# Side-chain changes in a minibinder against the bacteriophage SPP1 head-tail adaptor

The target was the bacteriophage SPP1 head-tail adaptor, from an uncultured Caudovirales phage.

Target sequence: MAVSQSATITAANTFTTPIQIIGWYNVSISRPSGVVGTLGGTTATVQRSFDNGVTWLDLKQWIVTAEEYGFEPEGSLIRVGVKTAQYVLSVNVRIGHEGGMTK

Starting binder sequence: SIPEFRANVKAYFAQLKTNEERIAFLKELFEGLEEFGAPDDQFAVLASVAAKFLKTGKLSPEERKAVEDLLRAIAERGGGSYAEIAREALQ

Here is the predicted structure of the unmutated complex.
Amino acid sequence: MAVSQSATITAANTFTTPIQIIGWYNVSISRPSGVVGTLGGTTATVQRSFDNGVTWLDLKQWIVTAEEYGFEPEGSLIRVGVKTAQYVLSVNVRIGHEGGMTK
Amino acid sequence: SIPEFRANVKAYFAQLKTNEERIAFLKELFEGLEEFGAPDDQFAVLASVAAKFLKTGKLSPEERKAVEDLLRAIAERGGGSYAEIAREALQ
């Protein structure tokens, strides 16, 4: 059972494989270079879907490196990546269950 | 798309405050494009931004050499229009 999904985003309109999240989750956004602070012009976005991946709604965006938590009380598919108009430098992204919650 | 990529690169580059930051960004962009097998038109955007910076930037001798070295590396990567952009800038 996957507890997280991660990717190195190397193109626009590219996201992690969706993961079903209910409750707390964490998001990690970093640069492959290891530089902390800016994402070098790239915007990273977490999205959710209530219709099994047919449509996606933006939850939060970052223009800087980040380690953050989110909460999905009713459950949804979640993914993290870079939207079509927001890619410059590659970024490493990860989203996963917080606290080891599994089903 | 390439017009959005070009706009994003130019906008971010314009926000940088020092030539050190500008040169570091251009180098990191080149390294990423190379490492991840980017399309040639993205290399053309990089070459164009670097060429304009060499022409219009207020560069120290060390900074000028760094930008010229980058343009040389871009030109040596291969053929196509991006290599020509880089070669012309070095003339």

All structures and effects described here came from structure prediction rather than measurement, and real binding may differ.

## Tyr12 to Phe

The first mutant changed Tyr12 to Phe in binder helix 1, where the tyrosine hydrogen-bonded to target Thr38 and lay against Gly40 and Gly41. This was predicted to be beneficial, and the mutant became the parent sequence.

The binder settled into a different position, with Phe12 against target Gly41 and Ile63. Binder Phe25 reached target Gly40, and binder Asn8 traded a backbone hydrogen bond at target Ala85 for one at Thr84. Removing the hydroxyl probably let the ring occupy a more nonpolar spot, outweighing the lost bond to Thr38.

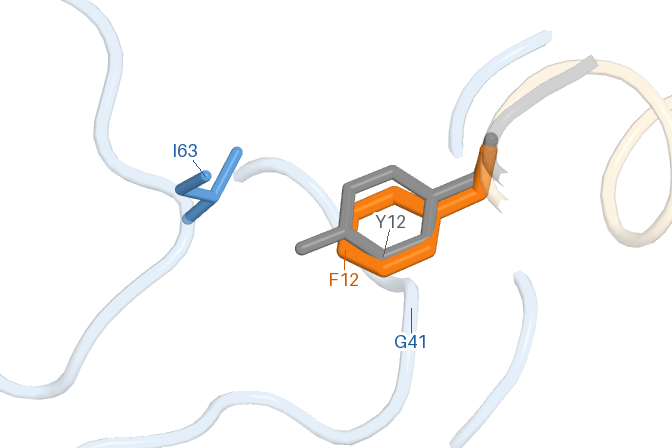
Tyr12 to Phe near target Gly41 and Ile63, with the old binder overlaid on the new pose and the old side chain gray, the new one orange and target residues blue. Throughout, dashed lines are the polar contacts of just the one model drawn; a bond that most other predictions lack is treated as absent in the text.

## Glu4 to Tyr, Phe5 to Ala and Val9 to Leu

In helix 1, binder Glu4 grazed target Thr84, while Phe5 and Val9 both rested on target Val88. Changing them to Tyr, Ala and Leu, respectively, was computed to be strongly unfavorable. No reliable binding arrangement emerged. Removing a ring and enlarging its neighbor may have spoiled the fit around Val88, although no change was isolated.

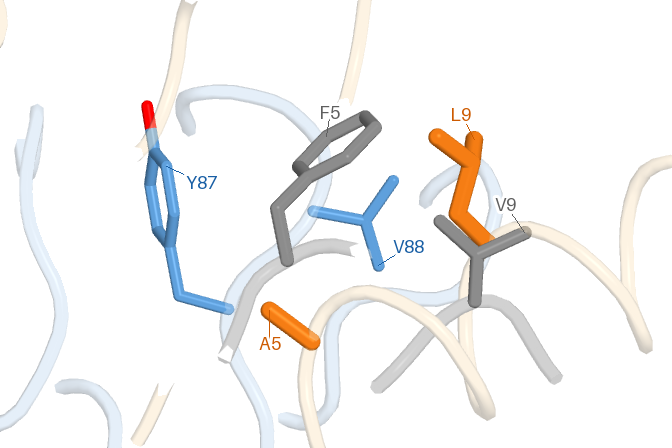
Phe5 to Ala and Val9 to Leu beside target Tyr87 and Val88.

## Gly32 to Leu and Phe36 to Asn

This mutant changed Gly32 to Leu and Phe36 to Asn in binder helix 2. The glycine had marginal contact with target Leu89, and the phenylalanine leaned on target Pro32. The pair ranked far lower than the parent sequence, and the binder could not be placed with confidence. Leucine may have needed room that glycine had left free, but the asparagine could also have contributed.

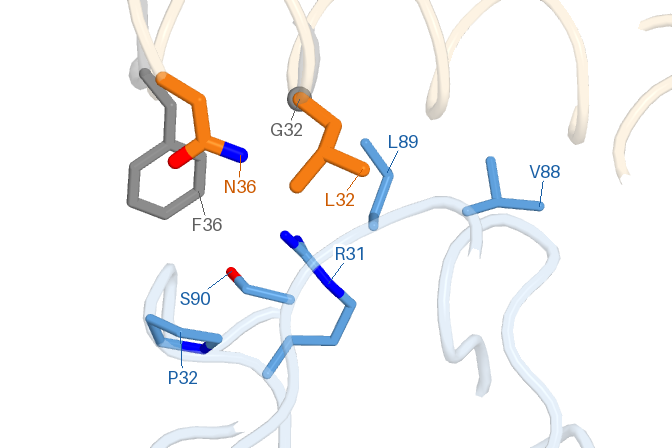
Gly32 to Leu and Phe36 to Asn, overlaid on the parent pose near target Arg31, Pro32 and Val88 to Ser90.

## Leu29 to Ile and Glu35 to Gln

Binder Leu29, which contacted target Leu89, became Ile, and Glu35, which contacted target Ser33, became Gln. Together these helix 2 changes were expected to hurt considerably, leaving the complex poorly defined. Isoleucine branches closer to the backbone and suits helices less well than leucine, while glutamine removes a charge. Either difference could have mattered.

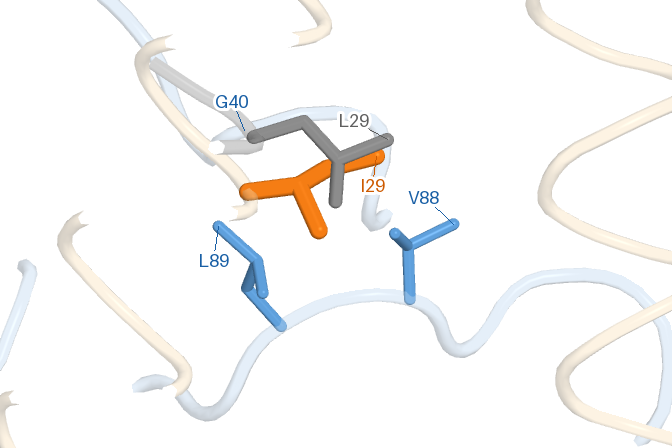
Leu29 to Ile beside target Gly40, Val88 and Leu89.

## Glu4 to Asp, Asn8 to Tyr and Leu29 to Phe

Glu4 was changed to Asp, Asn8 to Tyr and Leu29 to Phe. Binder Asn8 had touched target Ala85 and hydrogen-bonded to the backbone of Thr84 and Tyr87, while Glu4 skimmed target Thr84 and Leu29 met Leu89. The combination was predicted to be highly deleterious and gave no dependable pose. Tyrosine probably could not reproduce the small amide's bonds, and either new ring may have crowded the interface.

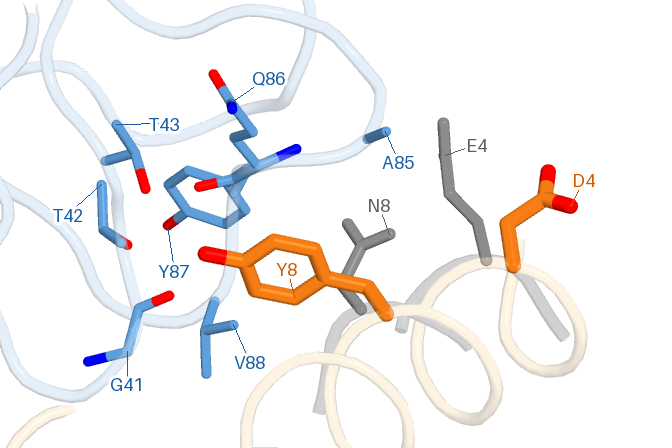
Asn8 to Tyr and Glu4 to Asp, overlaid on the parent pose near target Gly41 to Thr43 and Ala85 to Val88.

## Asn8 to Gln and Phe36 to Met

Binder Asn8, bonded to the backbone of target Thr84 and Tyr87, was lengthened to Gln, and Phe36, next to target Pro32, became Met. The mutant ranked much lower.

Gln8 touched target Ala85, Gln86 and Val88 without making the backbone bonds, and Met36 met target Leu89. Binder Glu35 gained a salt bridge to target Arg31 and a hydrogen bond to the Ser33 backbone, but binder Phe12 lost target Ile63. The extra methylene at position 8 plausibly put the amide out of register, though its effect was not separated from the methionine's.

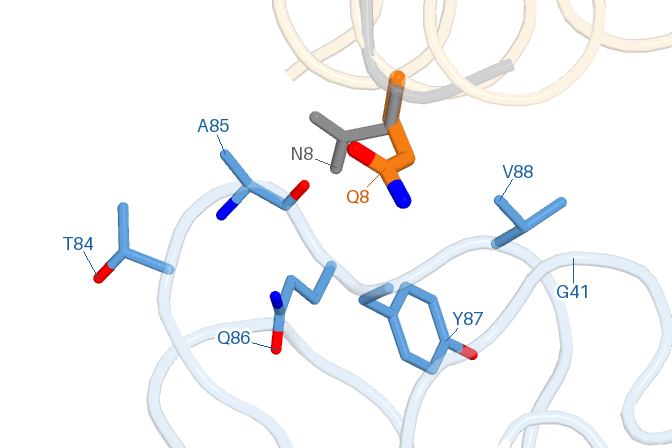
Asn8 to Gln among target Gly41 and Thr84 to Val88.

## Glu4 to His, Phe5 to Leu and Phe36 to Gly

These changes replaced binder Glu4, at the edge of target Thr84, with His; Phe5, on target Val88, with Leu; and Phe36, on target Pro32, with Gly. They were computed to be unfavorable.

The binder moved, bringing His4 against target Ala85, while Leu5 only brushed Tyr87 and Val88 and Gly36 scarcely reached Thr10. Binder Asn8 exchanged its backbone bonds to target Thr84 and Tyr87 for one to Ala85. Losing both rings likely thinned the nonpolar contact.

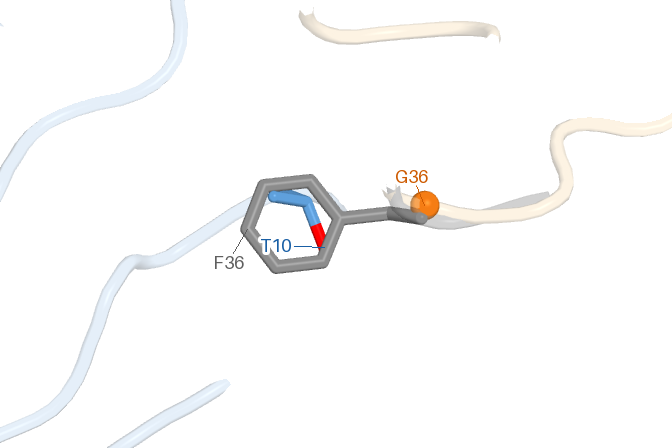
Phe36 to Gly near target Thr10, with the old binder overlaid on the new pose.

## Glu4 to Phe, Asn8 to Tyr and Phe12 to Gln

Along helix 1, Glu4 became Phe, Asn8 became Tyr and Phe12 became Gln. The original residues had, respectively, grazed target Thr84, bonded to the backbone of Thr84 and Tyr87, and covered Gly41 and Ile63. This mutant was expected to hurt binding severely, and its placement was uncertain. Removing both the backbone-binding amide and the ring against Ile63 probably left the helix poorly anchored.

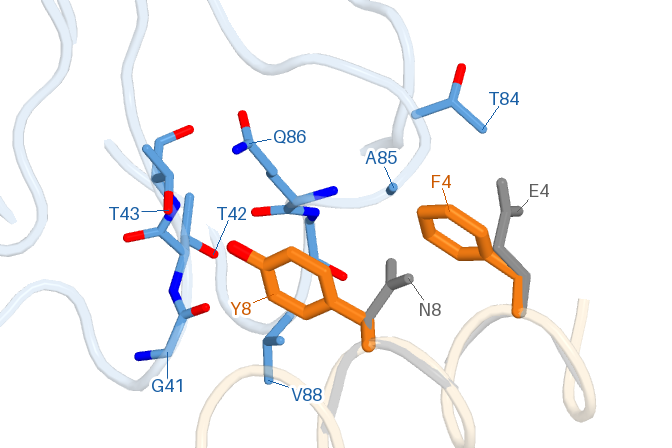
Asn8 to Tyr and Glu4 to Phe, overlaid on the parent pose near target Gly41 to Thr43 and Thr84 to Val88.

## Phe5 to Leu

Binder Phe5, which rested on target Val88, was changed to Leu alone. The change was predicted to be strongly deleterious.

Leu5 made only glancing contact with target Tyr87 and Val88, and binder Asn8 again swapped its Thr84 and Tyr87 bonds for one to Ala85. The ring therefore seemed to help hold helix 1 in register. The contacts did not explain why the triple mutant containing Leu5 had fared less badly.

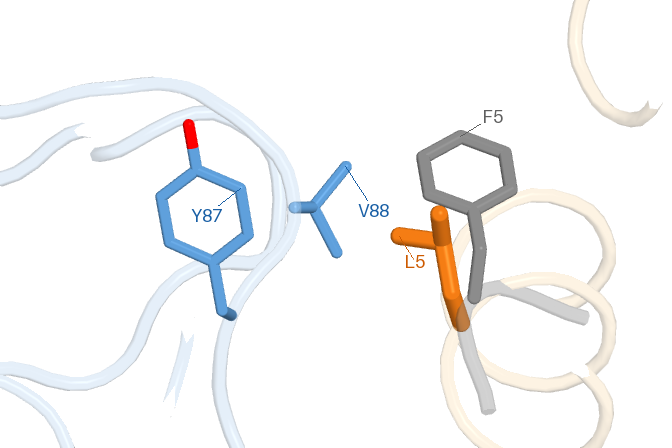
Phe5 to Leu beside target Tyr87 and Val88.

## Glu28 to Phe

In helix 2, binder Glu28 formed a salt bridge with target Arg31 and touched Thr38. Changing it to Phe was computed to be very unfavorable, with no credible docked structure. A bulky, uncharged ring cannot form that salt bridge, which suggested a need for an acid here, a lack of space, or both.

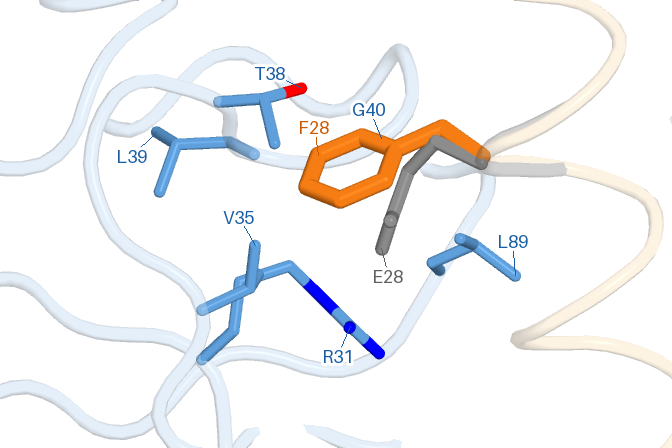
Glu28 to Phe, overlaid on the parent pose near target Arg31, Val35, Thr38 to Gly40 and Leu89.

## Val9 to Tyr, Phe25 to Lys and Leu29 to Met

Binder Val9, against target Val88, became Tyr; Phe25, over target Gly40 and Gly41, became Lys; and Leu29, against target Leu89, became Met. The mutant ranked far below the parent sequence and had no well-defined binding mode. Glycines expose flat backbone that a ring can cover, so a flexible, charged lysine may have fitted poorly, although the other changes also altered nonpolar contacts.

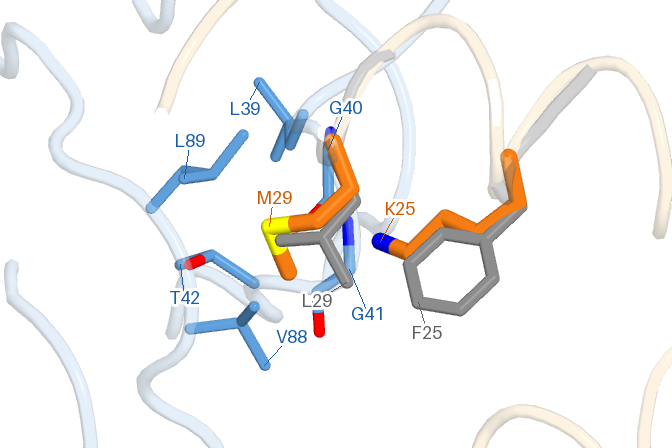
Phe25 to Lys and Leu29 to Met, overlaid on the parent pose near target Leu39 to Thr42, Val88 and Leu89.

## Phe5 to Ile

Another single change put Ile in place of binder Phe5, the ring against target Val88. It was expected to hurt greatly, and the prediction did not settle on a trustworthy complex. Together with the leucine result, this implied that hydrophobicity was insufficient and that the ring's reach or flat shape mattered.

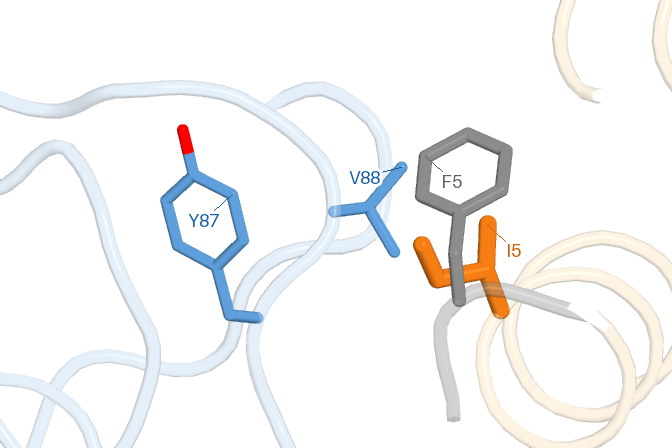
Phe5 to Ile beside target Tyr87 and Val88.

## Glu4 to Gln and Gln42 to Lys

Binder Glu4, in slight contact with target Thr84, became Gln, and Gln42, in helix 3 and without persistent target contact, became Lys. The pair was predicted to be beneficial, and both changes entered the parent sequence.

Gln4 sat more fully against target Thr84, while Lys42 also made no lasting contact. A neutral amide may be easier to bury there than a carboxylate, but an indirect effect of the lysine, such as on net charge, could not be excluded.

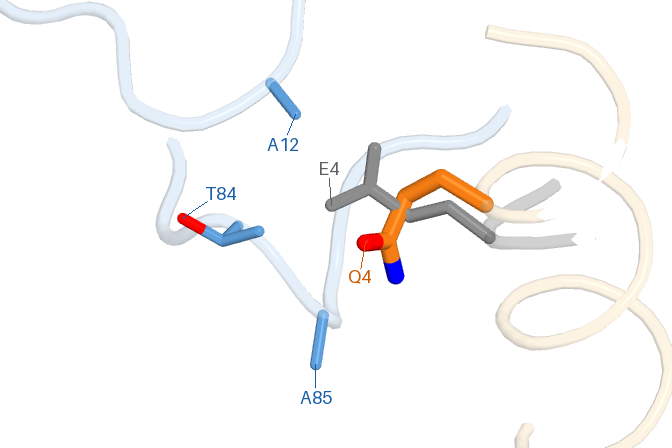
Glu4 to Gln near target Ala12, Thr84 and Ala85.

## Glu28 to Asp, Glu34 to Pro and Phe36 to Gln

In helix 2, Glu28 became Asp, Glu34 became Pro and Phe36 became Gln. Glu28 had paired with target Arg31 and touched Thr38, Glu34 had no consistent partner, and Phe36 had leaned on target Pro32. This mutant ranked higher and became the new parent sequence.

Asp28 kept the salt bridge and added hydrogen bonds to target Thr38 and the Gly40 backbone. Gln36 lay against target Leu89 and hydrogen-bonded to Ser90, including its backbone, and binder Leu33 also reached Leu89. Pro34 did not engage the target. The shorter acid and the long amide appeared well matched to the polar groups of these loops, but no change could be credited individually.

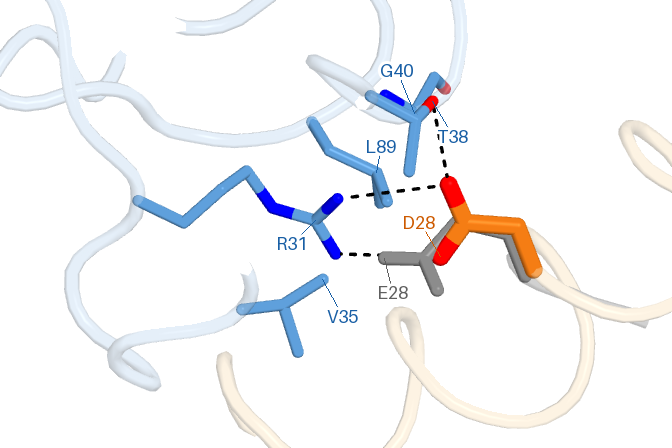
Glu28 to Asp among target Arg31, Val35, Thr38, Gly40 and Leu89.

## Leu33 to Phe and Gln36 to Asn

Binder Leu33 was changed to Phe and Gln36 to Asn. Both had contacted target Leu89, and Gln36 had also bonded to Ser90. The result was computed to be markedly unfavorable.

Neither new residue maintained contact with the target, and binder Phe12 lost target Ile63. Asparagine may have been too short to reach Ser90, and the ring may not have fitted beside Leu89.

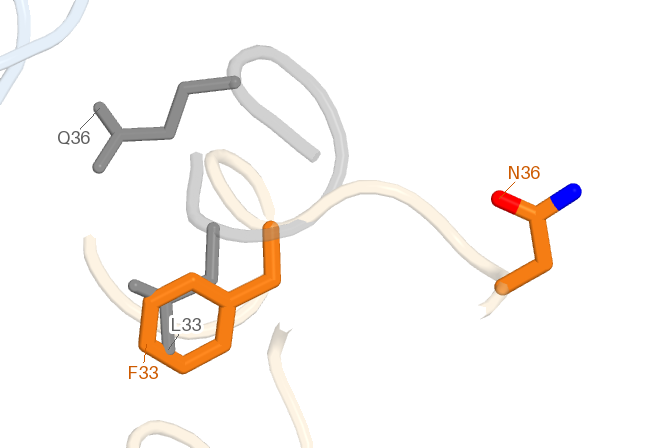
Gln36 to Asn and Leu33 to Phe, with the old binder overlaid on the new pose and no target residue close enough to draw.

## Asp28 to Val, Leu29 to Gln and Gln36 to Arg

Binder Asp28, bonded to target Arg31, Thr38 and Gly40, became Val; Leu29, against target Leu89, became Gln; and Gln36, bonded to target Ser90, became Arg. These changes were predicted to be severely deleterious, and no convincing pose remained. Loss of the salt bridge, a polar group against Leu89 and a larger, charged residue near Ser90 were all plausible causes.

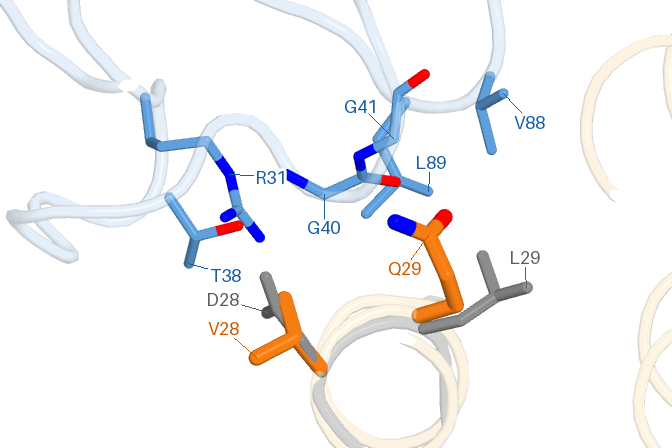
Asp28 to Val and Leu29 to Gln, overlaid on the parent pose near target Arg31, Thr38, Gly40, Gly41, Val88 and Leu89.

## Final design and target preferences

The best design carried Glu4 to Gln, Tyr12 to Phe, Glu28 to Asp, Glu34 to Pro, Phe36 to Gln and Gln42 to Lys. It ranked far higher than the starting binder, and its interface was predicted with confidence.

Final binder sequence: SIPQFRANVKAFFAQLKTNEERIAFLKDLFEGLPEQGAPDDKFAVLASVAAKFLKTGKLSPEERKAVEDLLRAIAERGGGSYAEIAREALQ

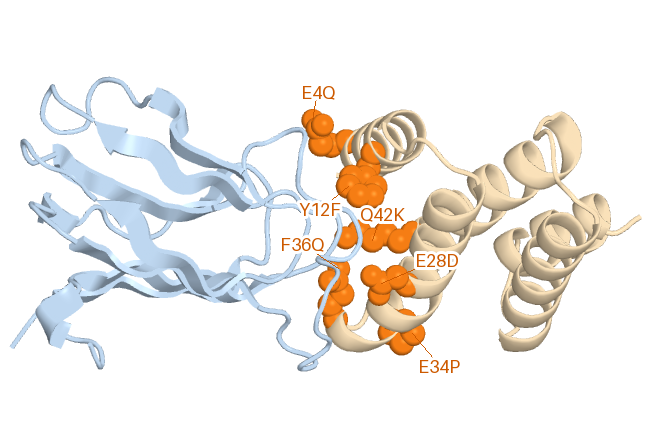
The final complex, with the target pale blue, the binder pale orange and side chains that differ from the start as orange spheres.

The predictions favored a binder that covered the target's loops with closely fitted nonpolar side chains from helices 1 and 2. Binder Phe5 and Val9 met target Val88, Leu29 and Leu33 met target Leu89, and the rings of Phe12 and Phe25 lay over target Gly41 and, respectively, Ile63 and Gly40. Around these, the predictions favored polar groups of suitable length: Asn8 for the backbone of target Thr84 and Tyr87, Asp28 for target Arg31, Thr38 and Gly40, and Gln36 for target Ser90.

Single changes argued against an aliphatic residue at binder position 5, a ring hydroxyl at 12 and a ring in place of the acid at 28. Less certainly, because they came only in combinations, the predictions also disfavored enlarging Asn8, Val9, Gly32 or Leu33, replacing Phe25 or Leu29, and shortening Gln36.